Mutating a nanobody against an N-acetyltransferase domain

The target was an N-acetyltransferase domain-containing protein from a marine sediment metagenome: MRPTKTIYRFLEDKDRDQITKLWNATDIPKFPTSYPEIVAERDGEIIGFLAIHHNQECVLVEPMLCQGRATYWGLWHALEAIFKSIGVTNYSFRLEPHRVAHERLANSRVKKGELRSLGYYKGYMWYERAVA

The starting binder was a nanobody: QVQLVESGGGLVQAGGTLKLSCAASGSTSGILVMAWYRQAPGKQRELVASILGKSNTTYADSVKGRFTISKDNAENTLYLRMNSLKPEDTAVYYCKAFTFADFREYNYWGQGTQVTVSS

The site combined a target strand around Y8 and F10 with a helical face running from W73 to I86. Binder L32, V33 and L52 gathered around target I82, while CDR3 lay against the helix and made backbone hydrogen bonds with target T6 and Y8. Numbering is sequential along each chain, with no antibody scheme. Binding was never measured; all structures and outcomes here were computed.

Each design was compared with the parent sequence, the best so far. The first modified the binder through K96H and F100Y, and its predicted affinity fell. In CDR3, H96 lost a marginal contact with target S85, while Y100 kept phenylalanine's contacts with target Y8, H77, A78 and A81. These small differences did not explain the decline.

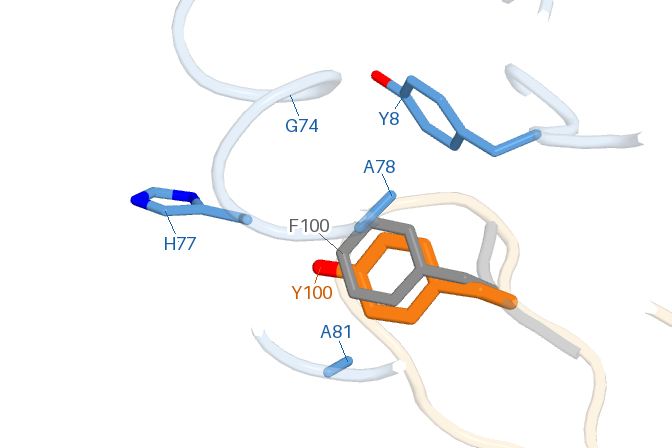
F100Y beside target Y8, H77, A78 and A81, with the old side chain gray, the new one orange and target residues blue. The close-ups each come from a single predicted structure, whose polar contacts are dashed; the description keeps to bonds found in a majority of the models.

The pair T58I and D102I was predicted to reduce affinity sharply. T58 in CDR2 had made no steady contact, whereas D102 in CDR3 had rested against target K5 and hydrogen-bonded to the T6 backbone. Isoleucine's side chain cannot hydrogen-bond, a possible cost, but the complex was too uncertain to interpret.

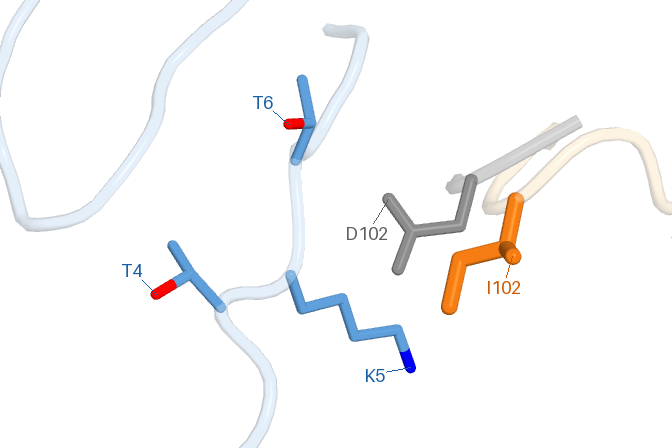
D102I near target T4, K5 and T6.

Once L32F and F100G were introduced, the modelled interaction weakened greatly, and no reliable pose emerged. L32 in CDR1 had nestled among target Y8, R9, F10 and I82. A ring there might crowd the site, while glycine at 100 removed a packing side chain; either could have been responsible.

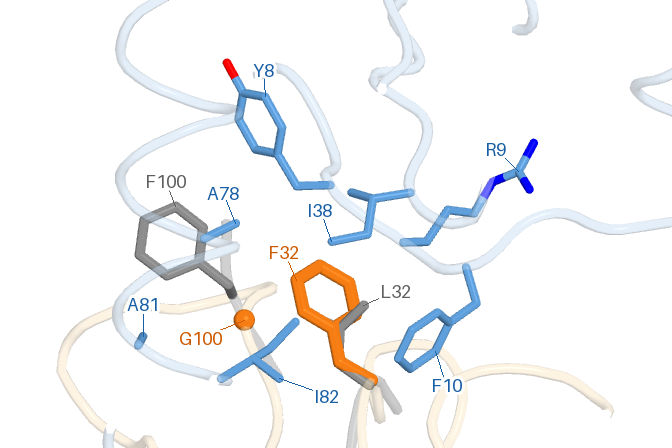
L32F and F100G with target Y8, R9, F10, A78, A81 and I82.

The effect of G53A with D102T was computed to be unfavorable for binding. G53 in CDR2 had only grazed target F10, and threonine removed the negative charge beside target K5. The binder could not be placed with confidence, leaving the cause open.

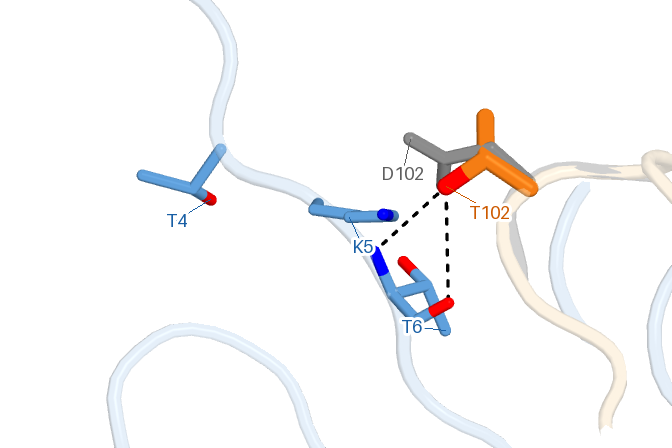
D102T near target T4, K5 and T6.

With F100V alone, predicted affinity rose, and this design became the parent sequence. Valine kept the backbone bond to target Y8 and packed against Y8 and A78, but gave up H77 and A81. Binder Y37 also lost its hydrogen bond to target S85, F98 its packing on I82, and E105 its salt bridge to K84. These losses cannot explain a gain; perhaps a compact, β-branched residue suited the strand-like pairing.

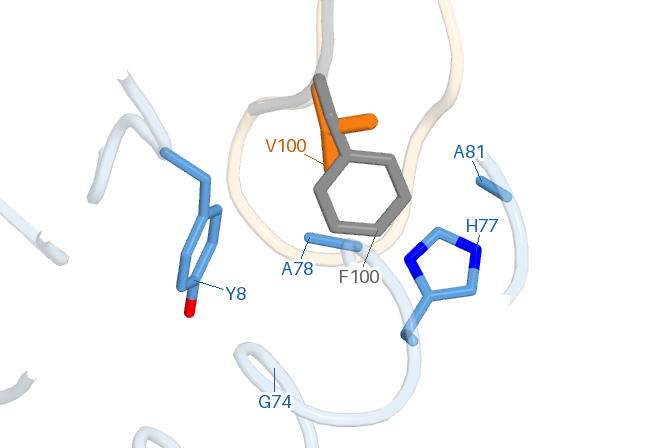
F100V among target Y8, H77, A78 and A81.

S50T with R104H was predicted to enhance affinity, and both were carried forward. In CDR2, serine had scarcely reached target I86, whereas threonine, one methyl group larger, packed against it. Position 104 in CDR3 only brushed target H77, before and after. The new packing was a plausible cause, though neither mutation was tested alone.

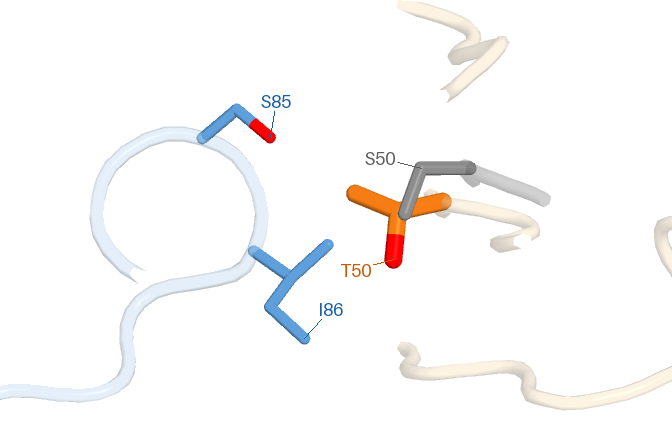
S50T beside target S85 and I86.

After F103A was introduced, the modelled interaction became much weaker. This CDR3 phenylalanine had covered target W73, G74 and H77 and made a backbone hydrogen bond to H77. Alanine kept only a faint contact with H77, suggesting that this patch of helix needed a substantial side chain.

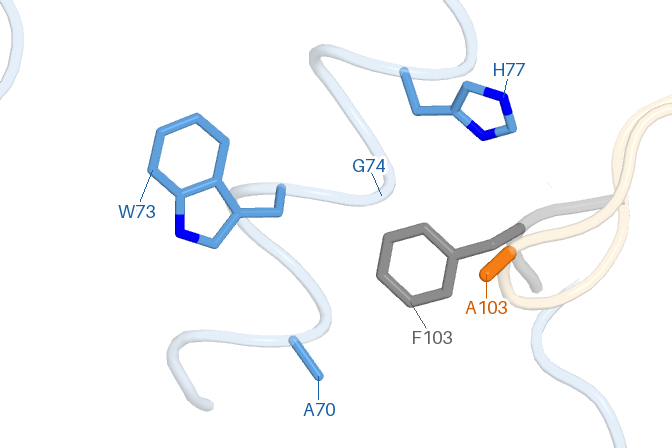
F103A facing target W73, G74 and H77.

For T50R with Y106V, the computed effect on binding was unfavorable. Arginine still packed on target I86 and added a hydrogen bond to the S85 backbone, but binder V33 lost contact with I86. In CDR3, valine gave up tyrosine's hydrogen bond to target K5. The new bond apparently did not make up for these changes.

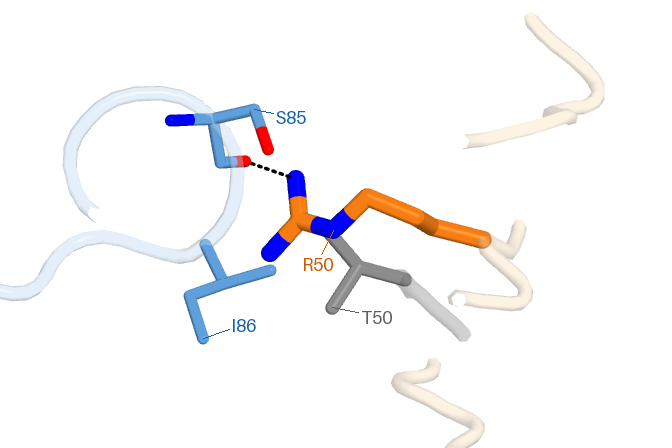
T50R beside target S85 and I86.

The binder was next modified through N56G, and its predicted affinity held about steady, so the parent sequence stayed. This CDR2 position lay at the fringe of target H54 with either residue, so there was probably little to lose.

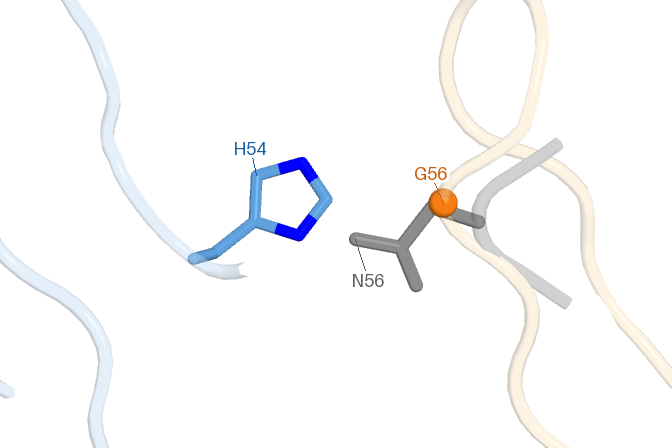
N56G near target H54.

V100E with Y106W was predicted to be strongly affinity-reducing. Glutamate put a charge where valine had packed against target Y8 and A78, and burying a charge is usually costly. Tryptophan replaced the tyrosine bonded to target K5. Without a trustworthy pose, both explanations remained conjecture.

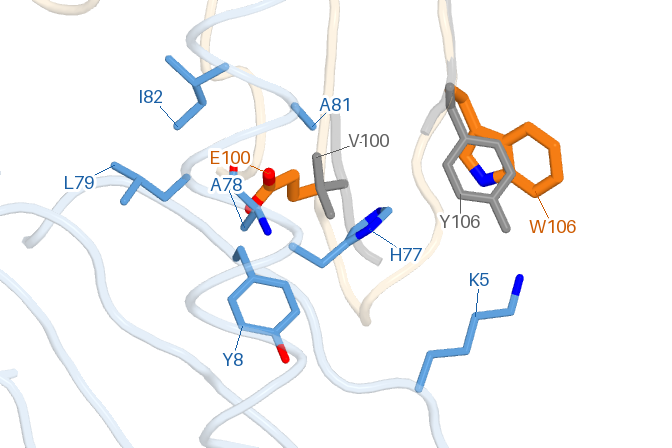
V100E and Y106W laid onto the earlier design's pose, with target K5, Y8, H77, A78 and I82.

Once L52N was introduced, the modelled interaction weakened markedly. Leucine in CDR2 had packed against target F10 and I82; asparagine, similar in size but polar, only skimmed them. Nearby contacts rearranged, with binder K54 reaching target F10 and V33 shifting from target I86 to S85. This single mutation suggested that the hydrophobic patch needed a nonpolar partner.

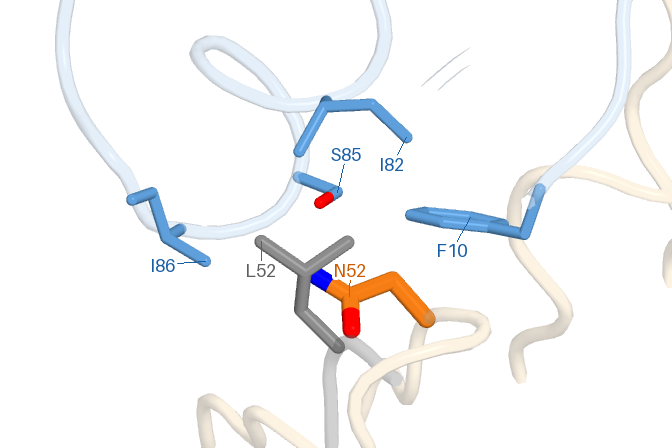
L52N among target F10, I82, S85 and I86.

The computed effect of G53I with D102V was highly unfavorable, and the pose was uncertain. Isoleucine added bulk near target F10, while valine removed the carboxylate beside target K5. Crowding or lost polar interactions could each have contributed.

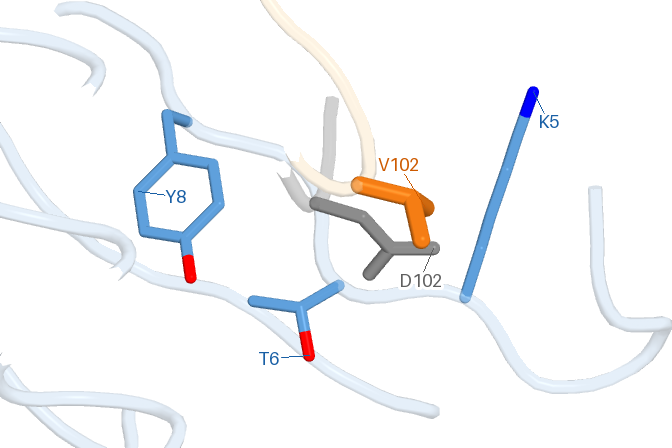
D102V near target K5, T6 and Y8.

With S29K and F103L, predicted affinity was about unchanged, and neither was kept. In CDR1, lysine replaced a glancing contact with a salt bridge to target E12, though it approached the like-charged K14. Leucine held on to target H77 but lost W73 and G74, and binder Y106 lost its bond to target K5. Gains and losses may have cancelled, or leucine may have been large enough where alanine was not.

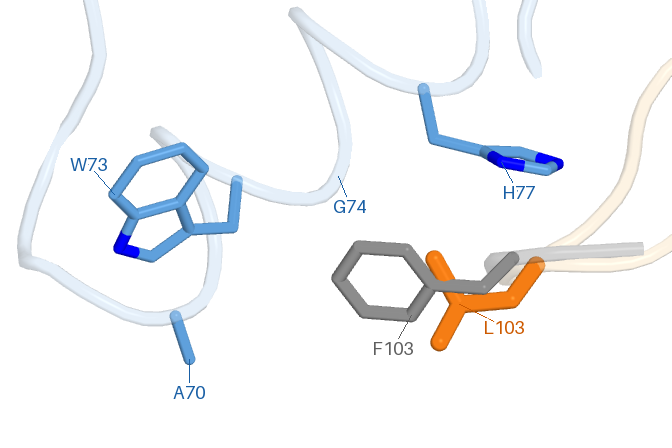
F103L facing target W73, G74 and H77.

The pair V100L and E105R was predicted to lower affinity greatly. Leucine lacked valine's β-branching at the pairing with target Y8. Arginine reversed the charge of a CDR3 residue that had packed on target H77 and A81, near the positive K84. No dependable pose was obtained to test either idea.

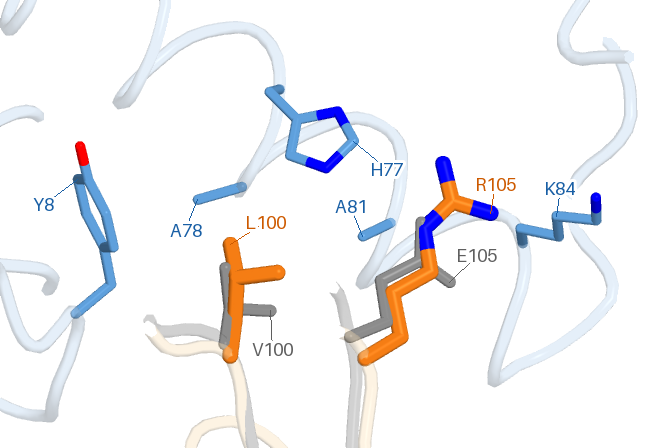
V100L and E105R with target Y8, H77, A78, A81 and K84.

Once S29R and G30Y were introduced, the modelled interaction strengthened, and both entered the parent sequence. These CDR1 positions had made only fleeting contact. Arginine now formed salt bridges with target E12 and E41, despite the nearby positive R9 and K14, and tyrosine packed against target I7 and R9. Together they probably helped by extending the interface, though their shares were unknown.

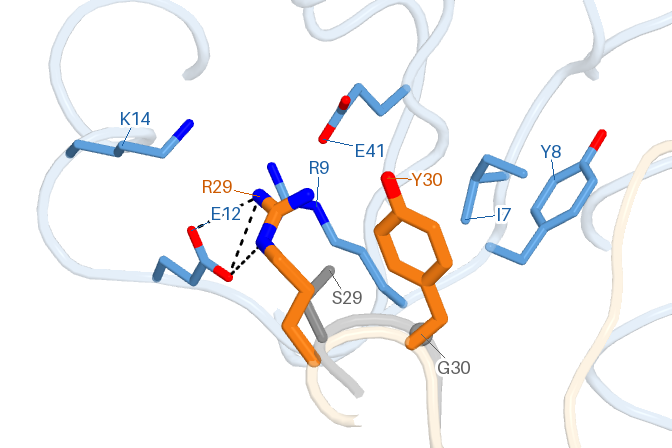
S29R and G30Y with target I7, R9, E12, K14 and E41.

For G53S with D102E, the computed effect was severely unfavorable. Serine packed on target F10, and glutamate kept both the charge and the hydrogen bonds to target T6, so the contacts offered no explanation. Glycine may have allowed a backbone shape that other residues resist, or aspartate's exact length may have mattered.

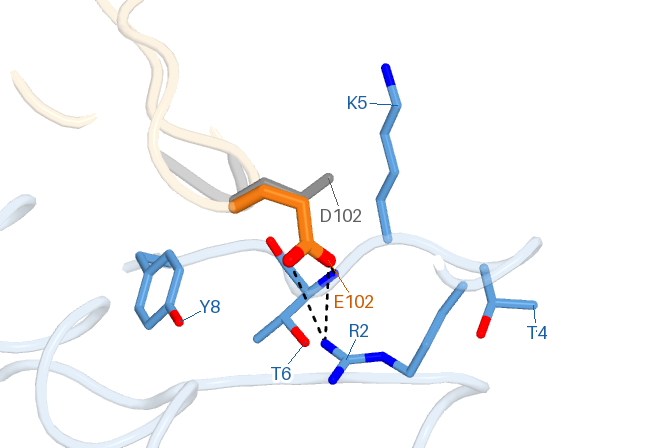
D102E near target K5, T6 and Y8.

When the binder was modified through L32M and T50I, its predicted affinity fell. Methionine kept leucine's contacts and also reached target I38, while isoleucine packed on target I86 as threonine had. The contacts did not account for the decline, but the extra reach evidently did not ensure a better fit.

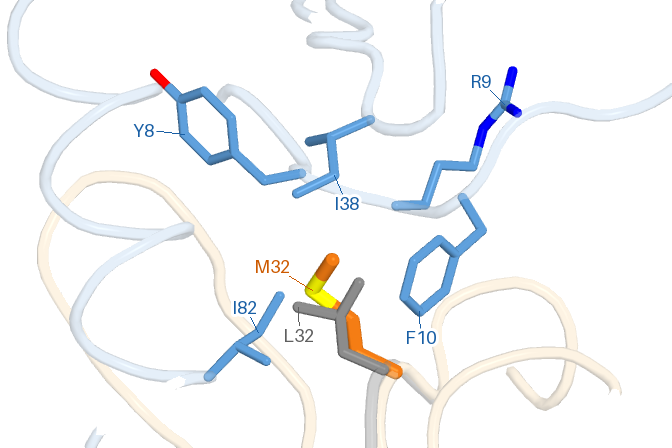
L32M among target Y8, R9, F10, I38 and I82.

The best design carried S29R, G30Y, S50T, F100V and R104H. It had a confidently modelled interface and was predicted to bind far better than the start: QVQLVESGGGLVQAGGTLKLSCAASGSTRYILVMAWYRQAPGKQRELVATILGKSNTTYADSVKGRFTISKDNAENTLYLRMNSLKPEDTAVYYCKAFTVADFHEYNYWGQGTQVTVSS

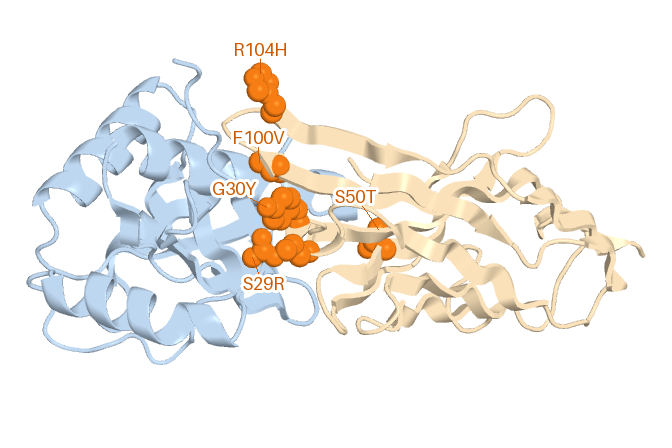
The whole final complex, with the target pale blue, the binder pale orange and side chains that differ from the start as orange spheres.

The predictions favored a nonpolar core over target F10, I82 and I86, supplied by binder L32, V33, L52 and F98, with threonine at 50 alongside. Along the target strand, they favored backbone pairing with Y8 and T6 through a compact valine at 100 and aspartate at 102. Against target W73, G74 and H77, they favored a large hydrophobic residue at 103, with leucine tolerated in one pairing. At the rim, arginine at 29 and tyrosine at 30 were favored together, facing acidic target E12 and E41 and the surface of I7 and R9.

The clearest things to avoid, by these predictions, were polar asparagine at 52 and tiny alanine at 103. Every design replacing G53 or D102 also fared worse, as did those with larger residues than threonine at 50 or leucine at 32, although those mutations always came in pairs.